Researcher: The target is the bacterial RNA-binding protein KhpA: MVTMEEELIAYIARALVDRPGEVTVTKSPGEGLEILQLRVASEDVGKVIGKHGRIARALRTLLSASAHASQTRYALEIID

The starting antibody Fv, numbered sequentially along each chain, is: VH: QVQLKQSGPGLVQPSQSLSITCTVSGFSLTDYRVHWVRQSPGKGLEWLGVIYGRGTKFYNTPFTSRLSINKDNSKSQVFFKMNSLQSNDTAIYYCARFDFELLNEPDYWGQGTLVTVSA VL: DILLTQSPVILSVSPGERVSFSCRASQSVGNHLHWYQQRTNGSPRLLIKYASYLVSGIPSRFSGSGSGTDFTLSINSVESEDIADYYCQQYFQGIITFGAGTKLELK

Modelled complex:
Amino acid sequence: MVTMEEELIAYIARALVDRPGEVTVTKSPGEGLEILQLRVASEDVGKVIGKHGRIARALRTLLSASAHASQTRYALEIID
Amino acid sequence: QVQLKQSGPGLVQPSQSLSITCTVSGFSLTDYRVHWVRQSPGKGLEWLGVIYGRGTKFYNTPFTSRLSINKDNSKSQVFFKMNSLQSNDTAIYYCARFDFELLNEPDYWGQGTLVTVSA
Amino acid sequence: DILLTQSPVILSVSPGERVSFSCRASQSVGNHLHWYQQRTNGSPRLLIKYASYLVSGIPSRFSGSGSGTDFTLSINSVESEDIADYYCQQYFQGIITFGAGTKLELK
């Protein structure tokens, strides 16, 4: 099942990139931590990381806020 | 059996270039990114850059003008080149596959290449 | 950039003692903080991912805790094979930073 957090990250990433059809979010299950893998087209990696990593940090902040409400912790990894 | 094997140690004259080949086995370079890290007495462990599975590259800011990372996926080789070396570039250079996508998996490091820049 | 400050610089302990290593980040890194061991003449070895998750094959005497800016690595009963340097690392996409390390030595 796709979680709200996966859908949220995918939605934001699609708004930031030039090739939204290549955006996918998957997760590796773990005990108490779920690692979300955001895949984008190679030319779009910089758009989801952002200058000095500030976009990636904002995405992590959103996930931390969701984790507080849901008691599930998230980590975010960006891949091409 | 994931392995990263690096070309051997080097003595480099000031202002010359450094080249290191990292040959990987047990995984495909199209599926994993490879990082470069160096370690020196003056600066400790210092991340230099990364090449992603589909070729995206990022270099740490101080190195953007003189660092080049490339790869040949079919040969399972990653190529590290750094220009204009000075004595403070003396360090052990590592290639590494960090694996933060799976919670319990280790990362994998090459054996290191000692690079000495003569004074 | 995020600066990781490790303290103390050197820990000297007797075998069997509990020891703790401190890492402080200049900005919050959430749970994106990892711990490495490096023995003399060895490559770094990952011990702990995401502040508290023990990597497969690492002895259970190692543990990690913390979030945000303050992190701790602990060894609950030090063994002679634990003599090494210990580093924290944070990873943002595009930027990785390491602490300067803490040396563990036996009395």

Modeller: All structures here are computed rather than measured, as is every verdict on whether binding rises, falls or holds.

Researcher: The first step combines heavy-chain Arg33Leu, Tyr52Phe and Phe100Pro. On the target, Arg33 salt-bridges Glu77 and hydrogen-bonds to Ile78's backbone, Tyr52 lies against Ile79 and Asp80, and Phe100 against Glu77. Would these mutations compromise the hold?

Modeller: Yes, severely, by prediction. Phe52 keeps its packing, but Leu33 only grazes target Ile79 and Pro100 makes no lasting contact. Losing two contacts with Glu77 may hurt, though no mutation is isolated.

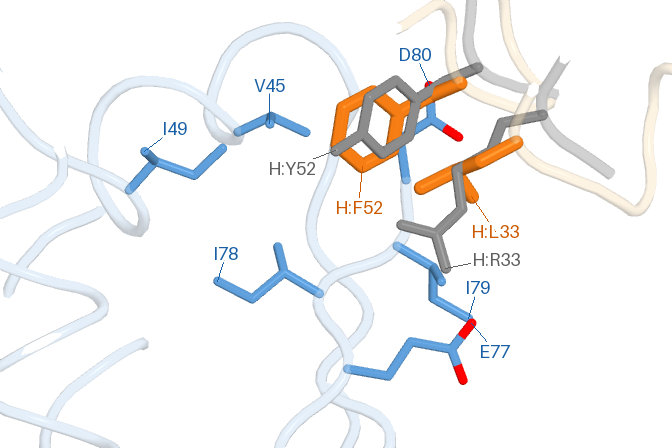
Heavy-chain Tyr52Phe and Arg33Leu near target Glu77, Ile79 and Asp80, with old side chains gray, new ones orange and target residues blue. Dashes in these pictures mark polar contacts in a single prediction; some don't hold up in repeat predictions, and the text doesn't count them.

Researcher: Does heavy-chain Tyr52Pro, removing the ring beside target Ile79 and Asp80, compromise binding relative to the parent, our best design so far?

Modeller: Yes, predicted binding falls sharply, and no reliable pose emerges. Proline probably loses the packing and may distort the loop.

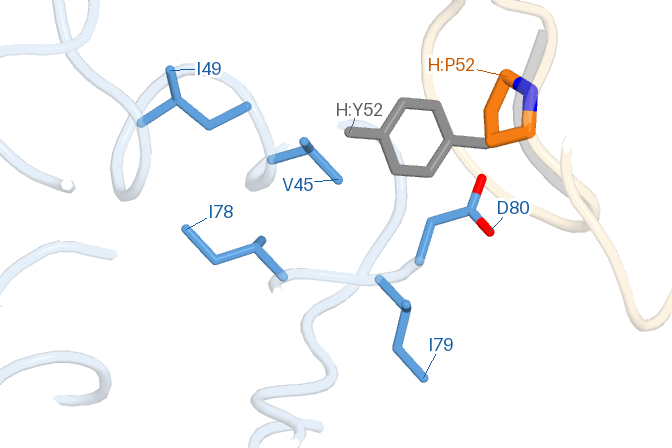
Heavy-chain Tyr52Pro laid onto the parent's pose, near target Ile79 and Asp80.

Researcher: Heavy-chain Tyr52His puts a different ring at that spot. True or false: variant and parent bind about equally?

Modeller: False; the variant is predicted to bind far worse, again without a trustworthy pose. A smaller, more polar ring may suit target Ile79 poorly.

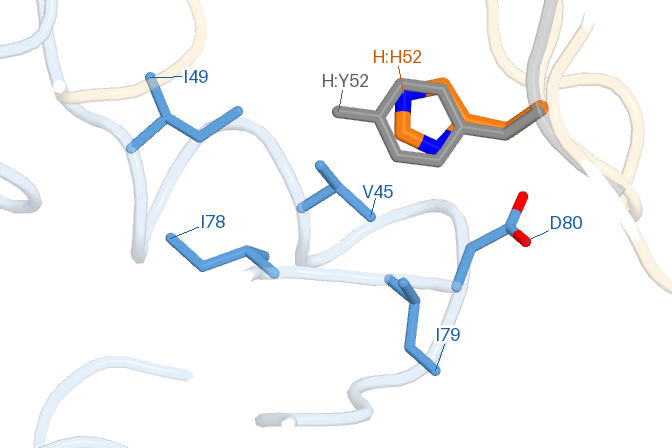
Heavy-chain Tyr52His laid onto the parent's pose, near target Ile79 and Asp80.

Researcher: Next come heavy-chain Arg33Gln and Phe100Tyr, both at residues touching target Glu77. Do they improve complementarity?

Modeller: Yes, predicted binding improves, making this the parent. Tyr100 still rests on Glu77, while Gln33 merely brushes target Ile78 and Ile79. The salt bridge is apparently dispensable, but the contacts don't explain the gain.

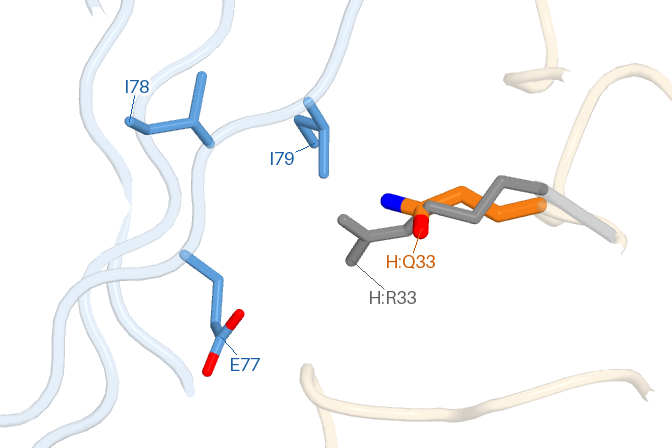
Heavy-chain Arg33Gln near target Glu77, Ile78 and Ile79.

Researcher: Would heavy-chain Tyr52Phe alone, beside target Ile79 and Asp80, disrupt binding?

Modeller: Yes, modelled binding weakens, so tyrosine stays. Phe52 keeps both contacts and adds target Val45, while light-chain Asn31 loses its hydrogen bond to target Tyr74's backbone. Why the hydroxyl matters here is unclear.

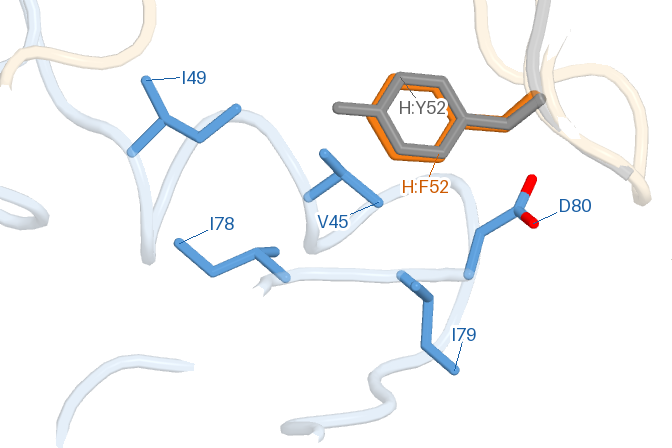
Heavy-chain Tyr52Phe near target Val45, Ile79 and Asp80.

Researcher: Now take light-chain His32Met and Gln93Asp. His32 touches target Arg60, Ala75 and Leu76, hydrogen-bonding to Leu76's backbone; Gln93 touches target Gly53 and Arg57. Would the pair loosen the hold?

Modeller: Unlikely; the predicted hold is about the same, and the parent stays. Met32 retains only Arg60, and Asp93 only Arg57. The mutations could be neutral or could offset each other.

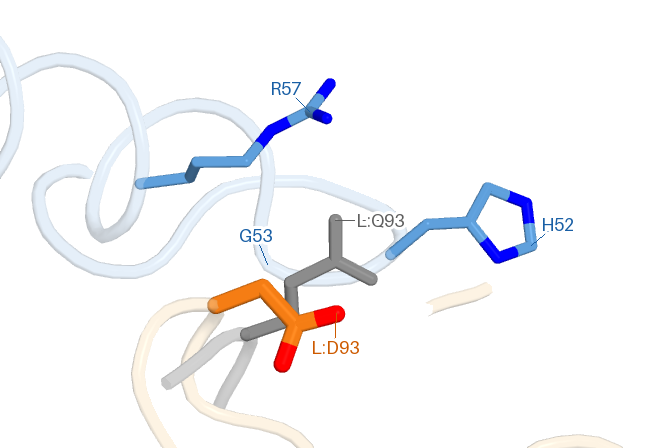
Light-chain Gln93Asp near target Gly53 and Arg57.

Researcher: Consider heavy-chain Phe58Ile with light-chain Tyr50Asn and Tyr53His. On the target, Phe58 covers Val45, Gly46 and Ile49; Tyr50 covers Leu33, Ile35 and Ala75 and hydrogen-bonds to Glu77; Tyr53 meets Leu33. Does binding suffer relative to the parent?

Modeller: Yes, greatly, in the prediction, which finds no dependable pose. Shrinking three aromatics probably strips cover from two hydrophobic patches, though their shares are unknown.

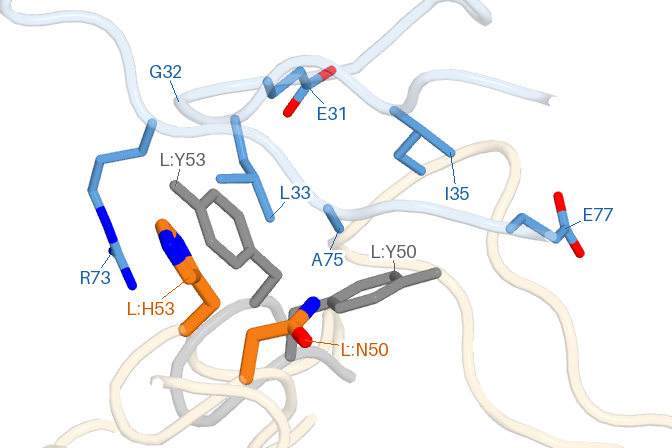
Light-chain Tyr50Asn and Tyr53His near target Leu33, Ile35, Ala75 and Glu77.

Researcher: Heavy-chain Arg54 lies against target Asp80 and the like-charged Arg39, and light-chain Asn31 bonds to target Tyr74's backbone. With Arg54Ser and Asn31Val, binding stays about equal: true or false?

Modeller: False; it is predicted to be much weaker. Ser54 hydrogen-bonds to Asp80 and Val31 touches target Arg73, but heavy-chain Gly55 and Thr56 lose their backbone bonds to Asp80. That loss may outweigh any relief from charge repulsion.

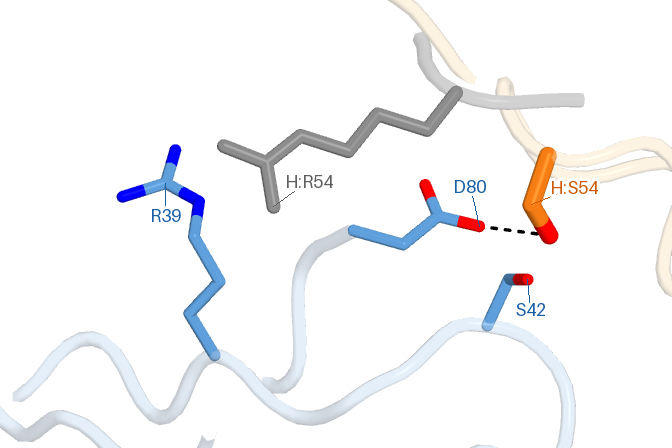
Heavy-chain Arg54Ser near target Arg39, Ser42 and Asp80.

Researcher: Heavy-chain Leu103 sits on target Ile35. Does Leu103Gln improve the fit?

Modeller: No, computed binding worsens greatly. Gln103 leaves Ile35 for target Gly30 and a hydrogen bond to Glu31's backbone, while bonds to target Arg60 vanish elsewhere. A polar amide seems a poor substitute for hydrophobic packing.

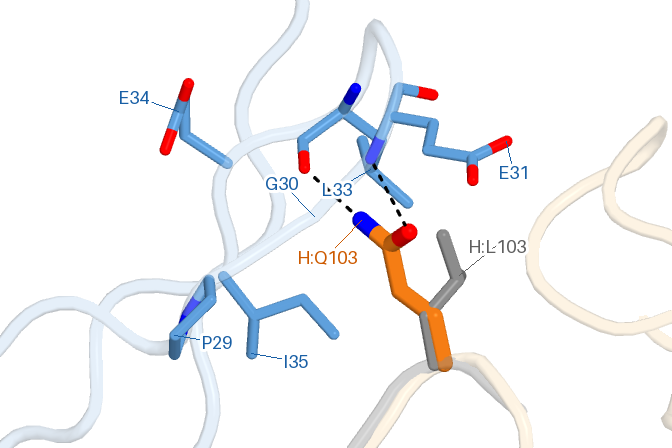
Heavy-chain Leu103Gln near target Gly30, Glu31 and Ile35.

Researcher: The next step joins heavy-chain Tyr52Trp, Glu101Tyr and Leu103Pro. On the target, Tyr52 contacts Ile79 and Asp80, Glu101 contacts Ser28 and Gln37, and Leu103 contacts Ile35. Would they disrupt binding?

Modeller: Yes, badly, according to the prediction. All three new residues touch the target, Trp52 adding Val45 and Ile78, yet heavy-chain Gly55 and Thr56 again lose their backbone bonds to Asp80. Extra bulk may displace that loop, but no single mutation can be blamed.

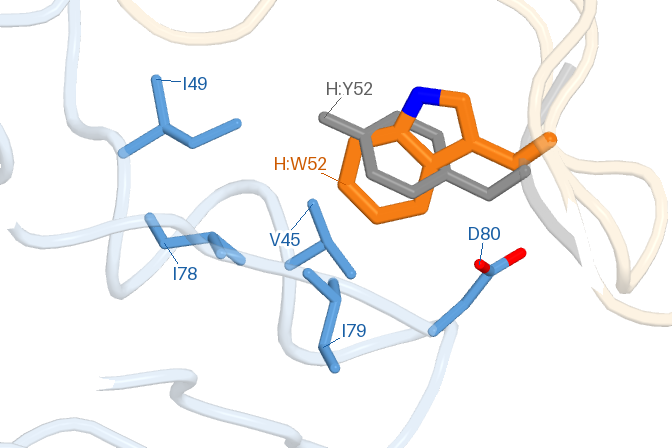
Heavy-chain Tyr52Trp near target Val45, Ile78, Ile79 and Asp80.

Researcher: Would light-chain Gln93Asp alone, where glutamine meets target Gly53 and Arg57, compromise the hold?

Modeller: Unlikely; the hold is predicted to tighten, and this becomes the parent. Asp93 lies against Arg57, plausibly a good charge match, and light-chain His32 gains a hydrogen bond to target Arg60. His32Met therefore probably cancelled this benefit earlier.

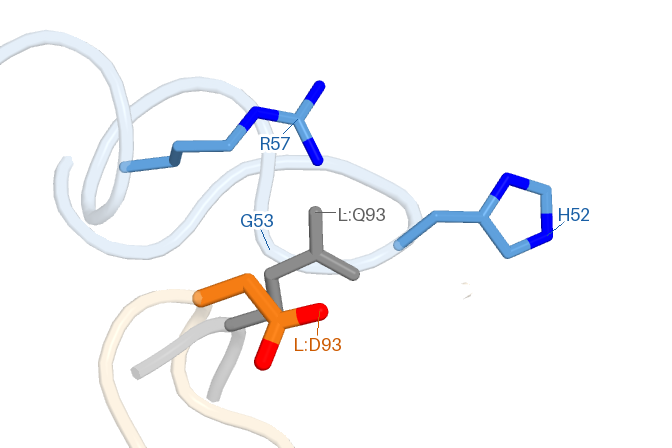
Light-chain Gln93Asp near target His52, Gly53 and Arg57.

Researcher: Now heavy-chain Thr56Ala joins light-chain His32Tyr and Tyr91His. On the target, Thr56 hydrogen-bonds to Ser42 and Asp80, His32 to Arg60 and Leu76, and Tyr91 to Arg60 and Glu77. Is binding compromised relative to the parent?

Modeller: No, it's a predicted improvement, and all three carry forward. Ala56 keeps its backbone bond to Asp80, Tyr32 rests on Arg60 and still bonds to Leu76, and His91 keeps both bonds. Heavy-chain Arg54 gains a backbone bond to Ser42, and light-chain Tyr53 a bond to target Gly32. The loops may seat better, though credit can't be divided.

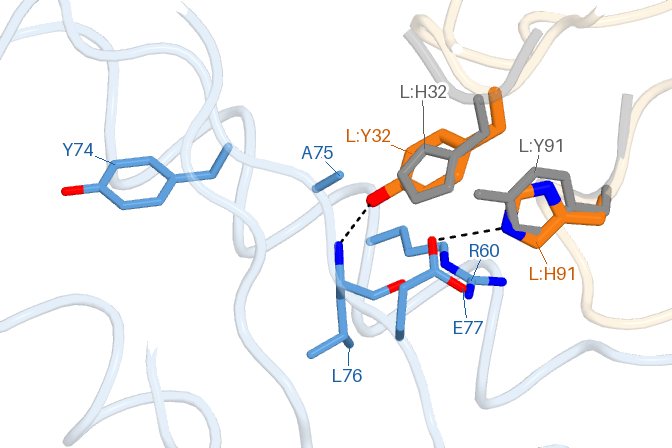
Light-chain His32Tyr and Tyr91His near target Arg60, Leu76 and Glu77.

Researcher: Heavy-chain Tyr52 now touches target Val45, Ile79 and Asp80, and Tyr100 touches target Glu77. True or false: Tyr52Phe with Tyr100Phe binds about as well as the parent?

Modeller: True, by prediction, so the parent stands. Both rings keep their contacts. The earlier cost of Tyr52Phe apparently depends on the surrounding sequence.

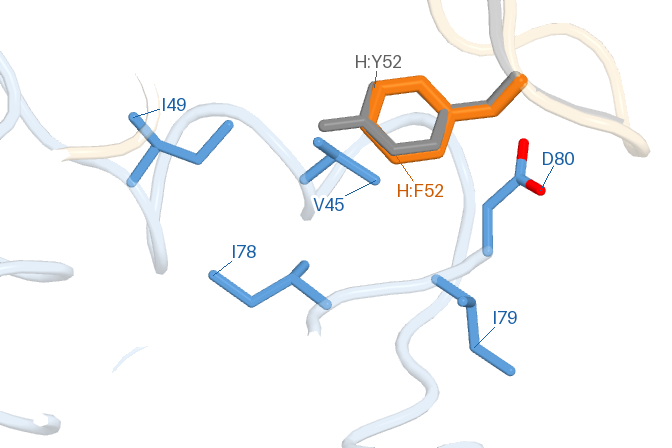
Heavy-chain Tyr52Phe near target Val45, Ile79 and Asp80.

Researcher: Does heavy-chain Tyr100Phe, at target Glu77, improve complementarity when paired with light-chain Asn31Leu? Asn31 now only skims target Leu33, Arg73 and Tyr74.

Modeller: No, predicted binding is about unchanged, and neither is kept. Phe100 stays on Glu77 and Leu31 leans on Arg73, while light-chain Asp93 loses the salt bridge it has in the parent with target Arg57. Small gains and losses may balance.

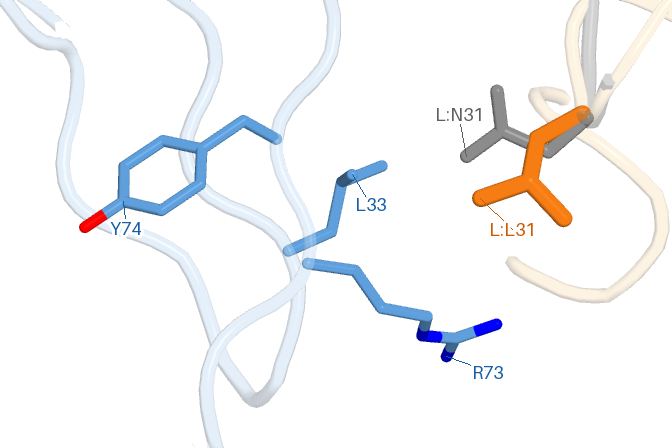
Light-chain Asn31Leu near target Leu33, Arg73 and Tyr74.

Researcher: Would heavy-chain Glu101Leu, at a residue resting on target Gln37, disrupt binding?

Modeller: No, modelled binding looks undisturbed, and the parent remains. Leu101 touches Gln37 and target Glu77, suggesting the charge is unnecessary.

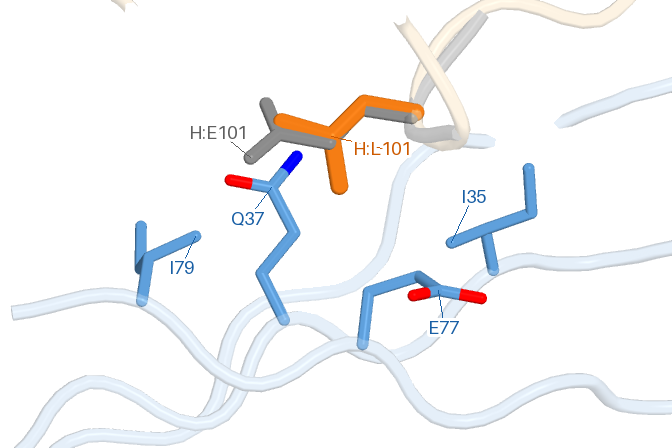
Heavy-chain Glu101Leu near target Gln37 and Glu77.

Researcher: Which design is best overall?

Modeller: The one with heavy-chain Arg33Gln, Thr56Ala and Phe100Tyr and light-chain His32Tyr, Tyr91His and Gln93Asp, predicted to bind far better than the start: VH: QVQLKQSGPGLVQPSQSLSITCTVSGFSLTDYQVHWVRQSPGKGLEWLGVIYGRGAKFYNTPFTSRLSINKDNSKSQVFFKMNSLQSNDTAIYYCARFDYELLNEPDYWGQGTLVTVSA VL: DILLTQSPVILSVSPGERVSFSCRASQSVGNYLHWYQQRTNGSPRLLIKYASYLVSGIPSRFSGSGSGTDFTLSINSVESEDIADYYCQQHFDGIITFGAGTKLELK

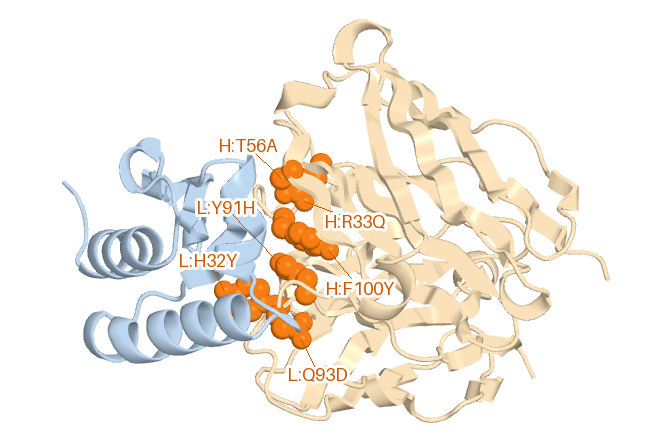
The final complex, with the target pale blue, the binder pale orange and side chains differing from the start as orange spheres.

Researcher: What does this target want from a binder?

Modeller: In the heavy chain, the predictions favor tyrosine, or sometimes phenylalanine, at 52 against target Val45 and Ile79, with the backbone of 53 to 56 hydrogen-bonding to target Asp80. They also favor an aromatic at 100 on target Glu77 and leucine at 103 on target Ile35, while 101 tolerates glutamate or leucine.

In the light chain, they favor aspartate at 93 beside target Arg57, a ring at 32 against target Arg60, and hydrogen-bonding rings at 50 and 91 facing Glu77.

They argue against proline or histidine at heavy-chain 52, glutamine at heavy-chain 103, and shrinking heavy-chain Phe58 and light-chain Tyr50 and Tyr53 together. New contacts appear unable to repay the loss of backbone bonds to Asp80.